# Changes to a minibinder against ribosomal protein S18-alanine N-acetyltransferase

The target was ribosomal protein S18-alanine N-acetyltransferase.

Target sequence: MIRRDMAEVLQIEDESFDFPWLEDDFIRCLRQRNCIGMCAEYEDRVVGFMIYELHKTRIYLLNLAVAEQMRRRGVGSQMIAKLIAKLSQQRRNRLLTEVRETNLDAQIFFRENGFRAISVLRGFYEDTPEDAYLMQYRHDPSTERRDSPMNRISRFAG

Starting binder sequence: MSDEEIIEFAARELRKILEGLDEEGAQAVMIAVAAFLKRAIKAATDPSEKAFLYALKRKLNRVIREALRERQKESGTVKRIFQSASAQ

This is the structural model for those sequences.
């Protein structure tokens, strides 16, 4: 992530949340090899971003935001879909995120994208005494079997 | 008084207030500041007013976070950095 992208990411973060990450929070995450930052761009501007961690069996979504002027146009769902596409039965089979108990819009957004609350994390946040809901999307193994038709087509053509 | 001078003044006064508060008090201030600025930003119609309010939010949030992290270091309590997500 270059310095210009960081400025746009910080602006979106500040506009998106009551309790935004500071620049130091982004830097601390992105120094880790397994922590990945990605931006969504439209007409050469950053319009959204996500920060996630890759683990052996799971992906943790740490932060996701869409610029206010681009909300309600599917950008957030497209970013989630990119993470879901990284899931598989034999490697990382679930996607997890923590959502503030007070952030009803985010809770609804993740539910609409196939996540379900599986736990409550007490006193999770440093800046407020809020709890978090741990929300999970679990990979559907049946989607992998439906990719076999290409092998059959190649055999018949050859 | 320039926008920058107003923001720096507000930050200095906030630091003085936070010096007298424990972690719970600083968290309460964090919540109150967020609520106030959210409503002010929503009410603002002029882009330069919005830009000023976002700059103020950014500065005050930094001040409060620094105070909270200082108290958390003193207590030996390690809090996980939190997750954020915006709804679409």
């Amino acid at each position: 992530m270059i310095r210009r992208d960081m400025a746009e990411v910080l602006q979106i973060e500040d506009e998106s949340f009551d309790f935004p990450w500071l620049e130091d929070d982004f830097i601390r995450c992105l120094r880790q090899r397994n922590c990945i930052g990605m931006c969504a761009e439209y007409e050469d501007r950053v319009v959204g971003f996500m920060i996630y961690e890759l683990h052996k069996t799971r992906i943790y979504l740490l932060n996701l935001a869409v610029a206010e002027q681009m909300r309600r146009r599917g950008v957030g769902s497209q970013m989630i879909a990119k993470l879901i596409a990284k899931l598989s039965q034999q490697r990382r089979n679930r996607l997890l995120t923590e959502v503030r108990e007070t952030n009803l819009d985010a809770q609804i957004f993740f539910r609409e994208n196939g996540f379900r609350a599986i736990s409550v994390l007490r006193g999770f946040y440093e800046d407020t005494p809020e709890d978090a809901y741990l929300m999970q999307y679990r990979h559907d193994p049946s989607t992998e079997r439906r990719d076999s038709p290409m092998n059959r087509i190649s055999r018949f053509a050859g | 008084m320039s926008d920058e001078e107003i923001i720096e003044f507000a930050a200095r006064e906030l630091r003085k207030i936070l010096e007298g508060l424990d972690e719970e008090g600083a968290q309460a201030v964090m919540i109150a500041v967020a609520a106030f600025l959210k409503r002010a930003i929503k009410a603002a119609t002029d882009p330069s007013e919005k830009a000023f309010l976002y700059a103020l939010k950014r500065k005050l949030n930094r001040v409060i976070r620094e105070a909270l992290r200082e108290r958390q270091k003193e207590s030996g309590t390690v809090k996980r950095i939190f997750q954020s997500a915006s709804a679409q």

All structures and binding outcomes here were predicted by computation, not measured.

## Design 1: Arg65 to Tyr, Val78 to Pro, Ile81 to Pro, Gln83 to Pro

Arg65, in the binder's third helix, formed salt bridges with target Asp25, Glu126 and Asp127. In the following loop, Ile81 and Gln83 only grazed the target, and Val78 had no lasting contact. The changes were evaluated for their predicted effect on binding, and the call was strongly unfavorable relative to the start.

No reliable complex emerged. Losing a positive charge among acidic residues may have hurt, as may stiffening the loop with several prolines.

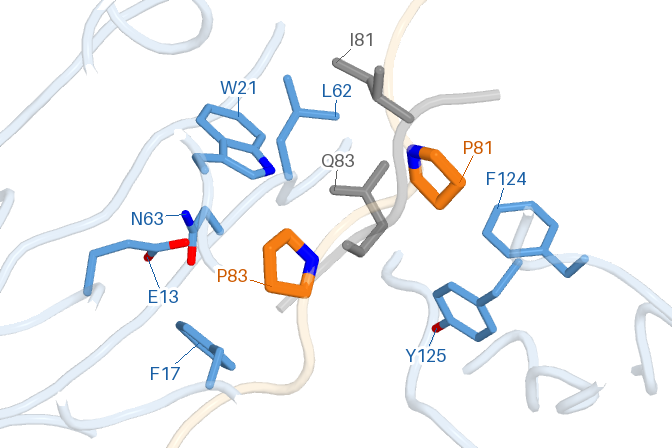
Gln83 to Pro and Ile81 to Pro near target Trp21, Leu62 and Tyr125, with old side chains gray, new ones orange and target residues blue. In every panel, a dashed line is a polar contact in that particular model; the description keeps to bonds found in a majority of the models.

## Design 2: Ile81 to Pro

Binder Ile81 lightly brushed target Asp25, Arg28, Cys29 and Glu126. In the variant with only this proline, predicted binding was stronger than in the starting design.

Pro81 also made little contact, and binder Arg65 lost its bridge to target Asp25, so the contacts did not explain the gain. Proline may have held the loop in a suitable shape. This design became the current lead.

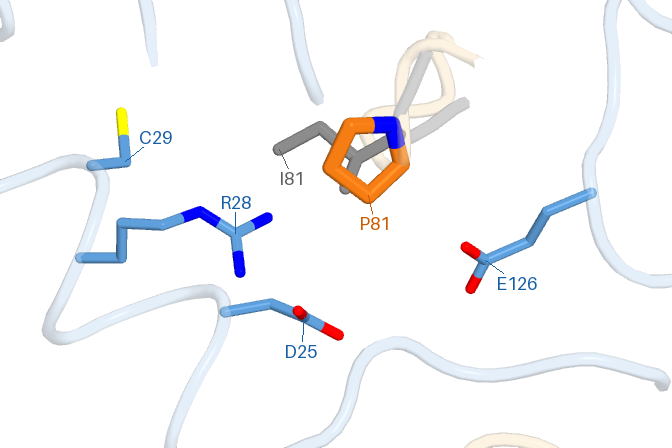
Ile81 to Pro beside target Asp25, Arg28, Cys29 and Glu126.

## Design 3: Ala34 to Thr, Arg69 to Trp, Pro81 to Gln, Ala85 to Val

Ala34, in the binder's second helix, rested against target Asp18 and Phe19, while Arg69 in the third paired with target Asp25 and Glu126. Binder Pro81 and the strand residue Ala85 made only glancing contacts. Following these changes, the complex showed severely impaired predicted binding.

The binder could not be placed with confidence. Crowding at either alanine site, lost salt bridges or a looser loop could each have contributed.

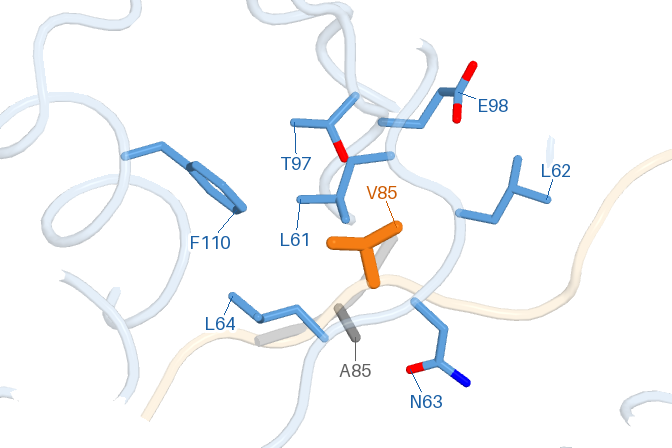
Ala85 to Val among target Leu62, Leu64, Glu98 and Phe110.

## Design 4: Ser84 to Glu

Ser84, in the binder's short strand, hydrogen-bonded to the backbone of target Glu98. The verdict on the glutamate variant: it was predicted to bind about as well as the current lead.

Glu84 lay against target Val99, Arg100 and Ala106 and hydrogen-bonded to Asn103, apparently an even trade for the old contacts. The current lead kept serine.

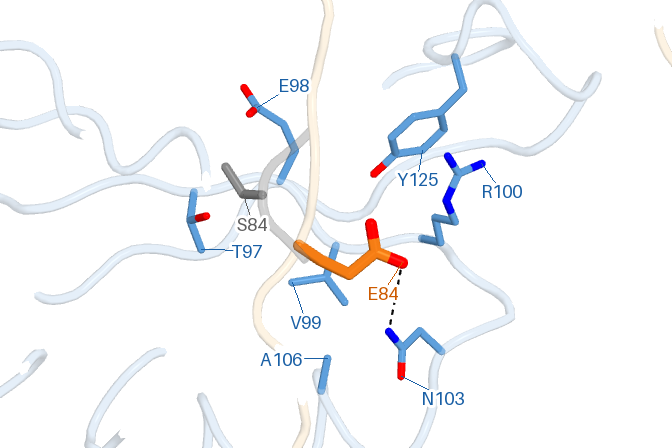
Ser84 to Glu near target Glu98, Arg100, Asn103 and Ala106.

## Design 5: Tyr54 to Arg, Phe82 to Pro, Gln83 to Ala

Tyr54, in the binder's third helix, leaned on target Asp14 and Glu15. In the loop, Phe82 touched target Trp21, Cys29 and Leu62, and Gln83 met target Phe19, Trp21 and Tyr125. With these changes made, the binder was expected to bind worse than the current lead.

Arg54 found no steady partner despite the nearby acids, so losing the ring's packing may have been costly. Pro82 made a backbone hydrogen bond to target Trp21, Ala83 touched target Glu98, and binder Ser84 paired with the backbone of target Leu64.

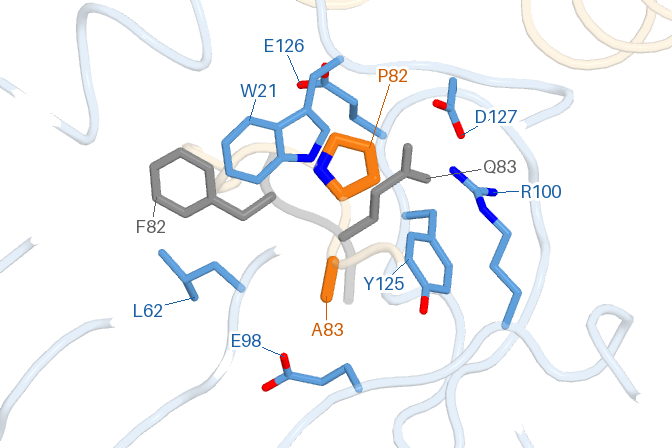
Gln83 to Ala and Phe82 to Pro near target Trp21, Glu98 and Tyr125.

## Design 6: Arg62 to Leu, Arg80 to Lys, Ala85 to Arg

Binder Arg62, in the third helix, touched target Leu22 and bridged to Asp24. The loop's Arg80 engaged target Glu53 and Phe124, while Ala85 made scant contact. Predicted binding after these changes deteriorated.

Leu62 kept the packing on target Leu22 but could not form a salt bridge, Lys80 switched to target Glu98, and Arg85 gained no firm contact. Binder Met30 also left target Phe19 and Asp127, suggesting less well seated helices.

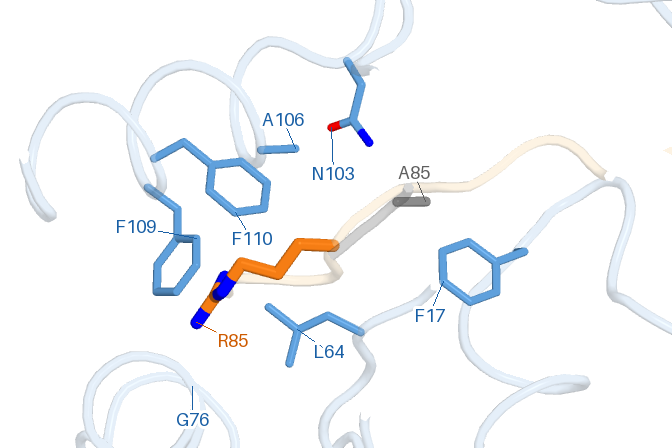
Ala85 to Arg near target Phe17, Leu64 and Phe110.

## Design 7: Arg58 to Ile, Gln72 to Ser, Phe82 to Thr

In the binder's third helix, Arg58 paired with target Asp14, and Gln72 hydrogen-bonded to the backbone of target Glu126. Phe82 lay against target Trp21, Cys29 and Leu62. The set was assessed for predicted binding, and the call was heavily unfavorable.

No dependable arrangement was found. The shorter side chains probably could not replace the polar links and aromatic packing.

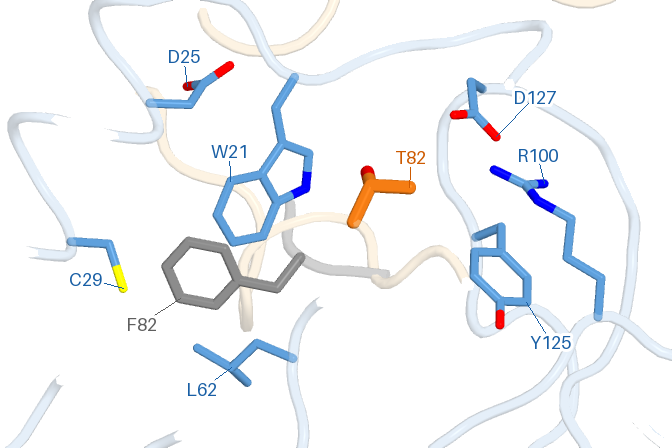
Phe82 to Thr near target Trp21, Cys29 and Leu62.

## Design 8: Pro81 to Lys

Binder Pro81 skimmed target Trp21, Asp25, Arg28 and Glu126. In the lysine variant, modelled binding was weaker than in the current lead.

Lys81 settled against target Trp21, but binder Gln83 lost its own contact there, and binder Asn61 lost a hydrogen bond to target Pro20. With proline ahead of both isoleucine and lysine, backbone shape seemed to matter more here than side-chain contact.

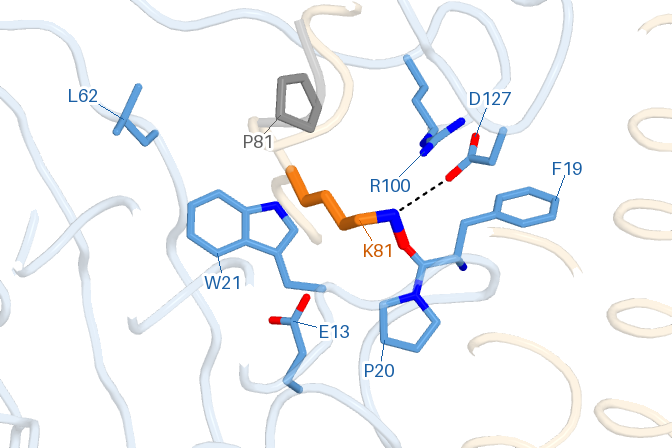
Pro81 to Lys near target Pro20 and Trp21, with the old binder laid onto the new pose.

## Design 9: Leu37 to Phe, Phe82 to Pro, Ser84 to Glu

Leu37, in the binder's second helix, had no regular target contact. Phe82 touched target Trp21, Cys29 and Leu62, and Ser84 met target Glu98. Following these changes, the complex showed improved predicted binding.

Phe37 stayed off the interface, and the Pro82 backbone hydrogen-bonded to target Trp21. Glu84 formed a salt bridge with target Arg100, touched Phe17 and paired backbone to backbone with Leu62 and Leu64. Pro82 may have aligned the strand so that glutamate, neutral in effect alone, became useful, although no change could be credited separately. All three joined Pro81 in the current lead.

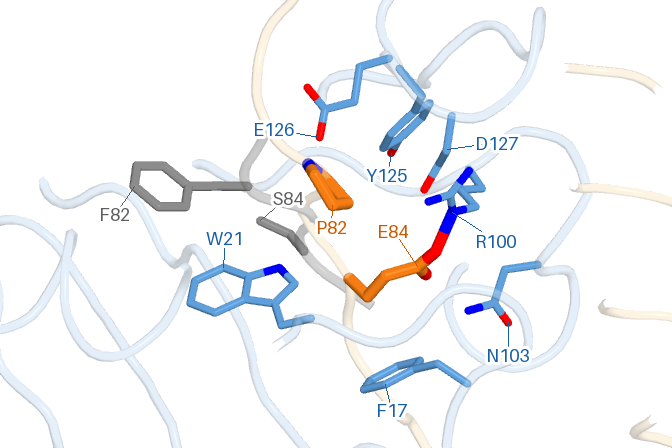
Ser84 to Glu and Phe82 to Pro near target Phe17, Trp21 and Arg100.

## Design 10: Ala34 to Thr, Arg62 to Thr, Leu68 to Glu, Glu84 to Trp

On the binder's helices, Ala34 touched target Asp18 and Phe19, Arg62 met target Leu22 and Asp24, and Leu68 rested on target Asp127. Glu84 bridged to target Arg100. The upshot for this variant: it was predicted to bind far worse.

Its position on the target was uncertain. Plausible causes included repulsion between Glu68 and target Asp127, and the removal of salt bridges.

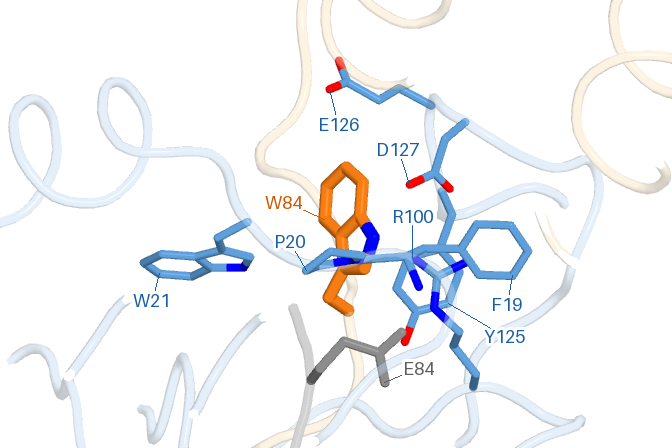
Glu84 to Trp near target Trp21, Arg100 and Tyr125, with the variant laid onto the earlier design's pose.

## Design 11: Ile31 to Trp, Lys79 to Asn, Pro82 to Tyr, Ala85 to Met

Ile31, in the binder's second helix, touched target Thr128, and the loop's Lys79 lay along target Tyr125 and Glu126. Pro82 bonded to target Trp21, and Ala85 nestled against target Leu64 and Phe110. Once these changes were made, the binder was expected to bind much worse.

No trustworthy pose resulted. The larger side chains may not have fitted, and the loop may have needed its proline.

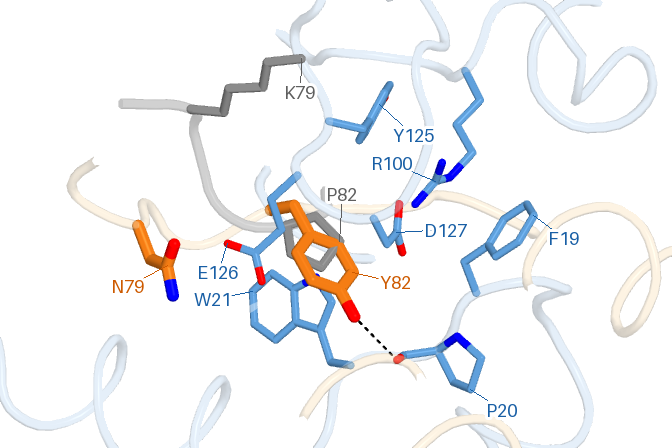
Pro82 to Tyr and Lys79 to Asn near target Trp21, Tyr125 and Glu126.

## Design 12: Tyr54 to Phe, Arg65 to Met, Ala85 to Lys, Ser86 to Asp

Binder Tyr54 touched target Asp14 and Glu15, and Arg65 bridged to target Asp25 and Glu126. In the strand, Ala85 met target Leu64 and Phe110, and Ser86 met target Phe17, Leu64 and Ala65. Computed binding after these changes deteriorated sharply.

The complex could not be modelled reliably. Putting charges into a largely nonpolar site was a likely cost, as was removing the charge of Arg65.

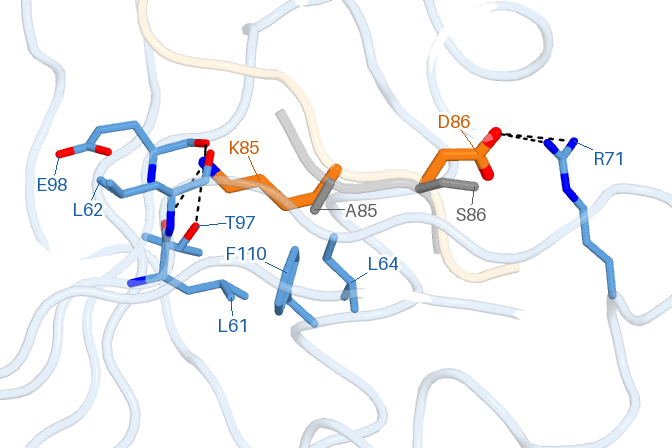
Ala85 to Lys and Ser86 to Asp near target Leu64, Arg71 and Phe110.

## Design 13: Met30 to Phe, Ile31 to Leu, Arg80 to Ile, Pro82 to Tyr

In the binder's second helix, Met30 touched target Phe19 and Asp127, and Ile31 touched target Thr128. Arg80 bridged to target Glu98, and Pro82 bonded to target Trp21. When the effect on binding was computed, the call was strongly unfavorable.

No convincing placement appeared. Both designs containing Tyr82 fared badly, which hinted at a poor fit in the loop, but both carried other changes.

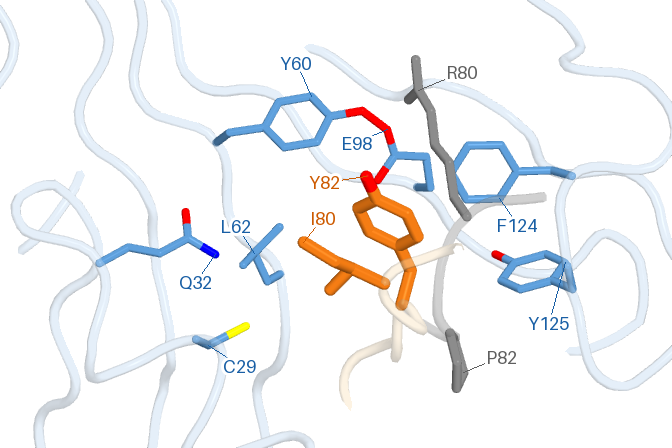
Pro82 to Tyr and Arg80 to Ile near target Leu62, Glu98 and Phe124.

## Design 14: Arg69 to Tyr, Ser86 to Met, Ala87 to Tyr

Binder Arg69 bridged to target Asp25 and Glu126, Ser86 paired with the backbone of target Leu64, and Ala87, just past the strand, touched target Asp105 and Phe109. In this variant, predicted binding was weaker than in the current lead.

None of the new residues held a steady contact, and binder Glu84 lost its backbone bond to target Leu64. The added bulk may have lifted the strand away.

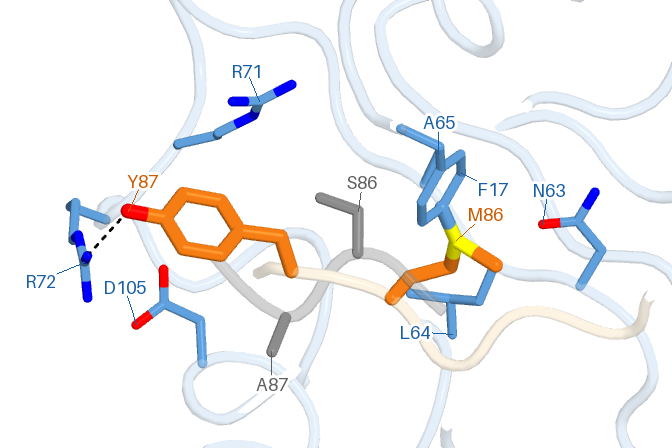
Ser86 to Met and Ala87 to Tyr near target Phe17, Leu64 and Asp105.

## Design 15: Arg39 to Glu, Lys59 to Glu, Asn61 to Thr, Gln83 to Ala

On the binder's helices, Arg39 and Lys59 had no stable target contact, and Asn61 grazed target Pro20. Gln83 met target Leu62 and Tyr125. Following these changes, the complex showed improved predicted binding.

Thr61 packed against target Leu22, Ala83 retained contact with target Leu62, and neither glutamate engaged the target. Binder Arg65 exchanged target Leu22 and Glu126 for a bridge to Asp127 and hydrogen bonds to the Phe19 and Pro20 backbone. Better seating of the third helix may have helped, though no change was isolated. All four were carried into the current lead.

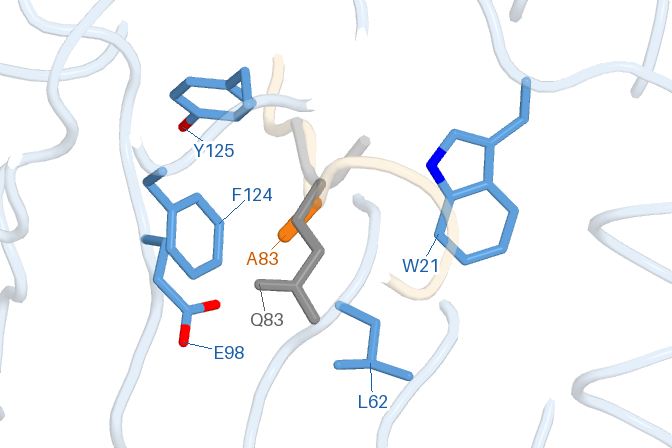
Gln83 to Ala near target Trp21, Leu62 and Tyr125.

## Design 16: Arg62 to Gly, Arg69 to Ser, Lys79 to Ile, Arg80 to Leu

Binder Arg62 touched target Leu22, Arg69 bridged to target Glu126, Lys79 hydrogen-bonded to the backbone of target Gly123, and Arg80 brushed target Glu53 and Glu98. The bottom line for this variant: it was predicted to bind far worse.

Gly62, Ser69 and Leu80 made little or no contact, while Ile79 lay against target Phe124 and Glu126. New hydrogen bonds from binder Ala83 and Glu84 apparently could not offset losing so much positive charge opposite an acidic surface.

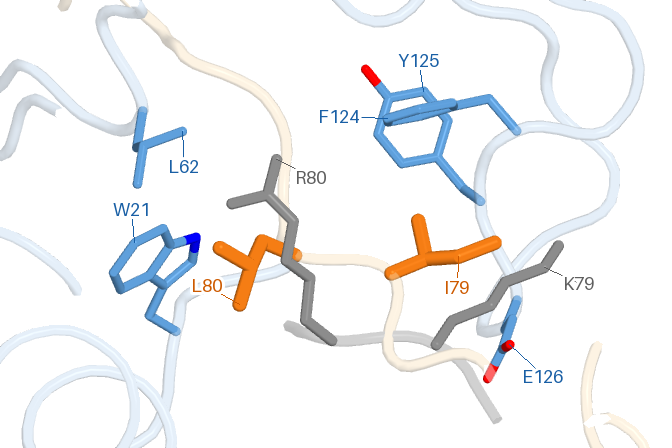
Arg80 to Leu and Lys79 to Ile near target Phe124 and Glu126, with the old binder laid onto the new pose.

## Design 17: Ala34 to Arg

Binder Ala34 sat against target Asp18 and Phe19. With arginine in its place, the binder was expected to bind much worse.

No credible complex was obtained. Although target Asp18 offered an opposite charge, the site was probably too tight for a long side chain. The poor results of both Thr34 designs were consistent with this.

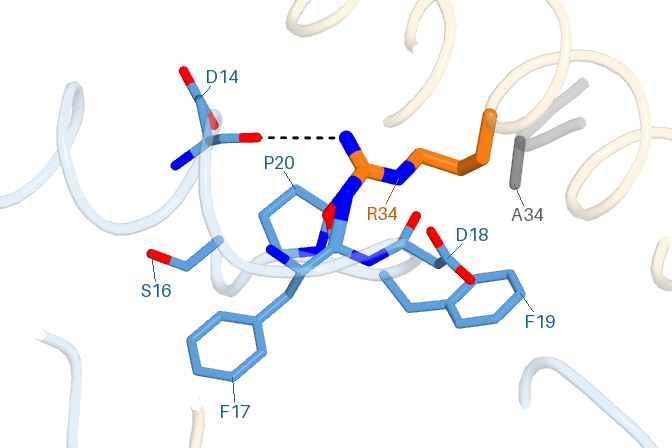
Ala34 to Arg beside target Asp18, Phe19 and Pro20.

## What the target wants from a binder

Design 15 was the best overall, with a confidently modelled interface and far better predicted binding than the start. It carried Phe37, Glu39, Glu59, Thr61, Pro81, Pro82, Ala83 and Glu84.

Final binder sequence: MSDEEIIEFAARELRKILEGLDEEGAQAVMIAVAAFFKEAIKAATDPSEKAFLYALKRELTRVIREALRERQKESGTVKRPPAEASAQ

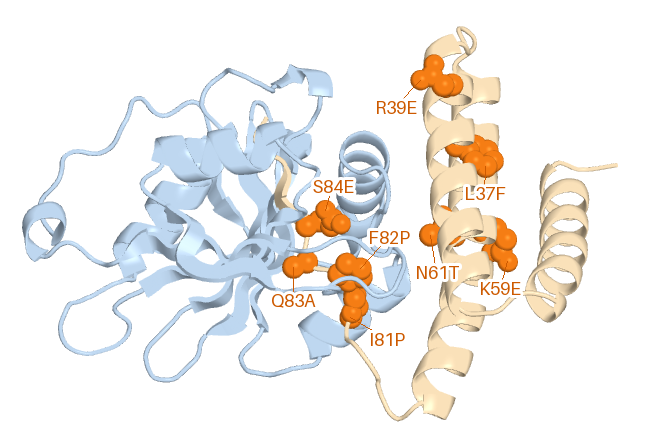
The final complex, with the target pale blue, the binder pale orange and side chains that differ from the start as orange spheres.

On the binder's helices, the predictions favored designs with positive side chains facing target acids: Lys38 with Asp18, Arg58 with Asp14, Arg65 with Asp127 and Arg69 with Glu126. Packing came from Met30 and a small Ala34 against target Phe19, the Tyr54 ring against target Asp14, and Thr61 and Arg62 against target Leu22.

In the binder's loop, they favored proline at 81 and, alongside other changes, proline at 82 and alanine at 83. The preferred strand paired with the backbone of target Leu62 and Leu64, offered Glu84 to target Arg100, and continued with small residues at 85 to 87.

The predictions argued most directly against a long side chain at binder position 34 and against replacing Pro81. Combined changes also suggested avoiding bulk or charge at 85 and 86, bulk at 87, and the removal of positive charges facing the target.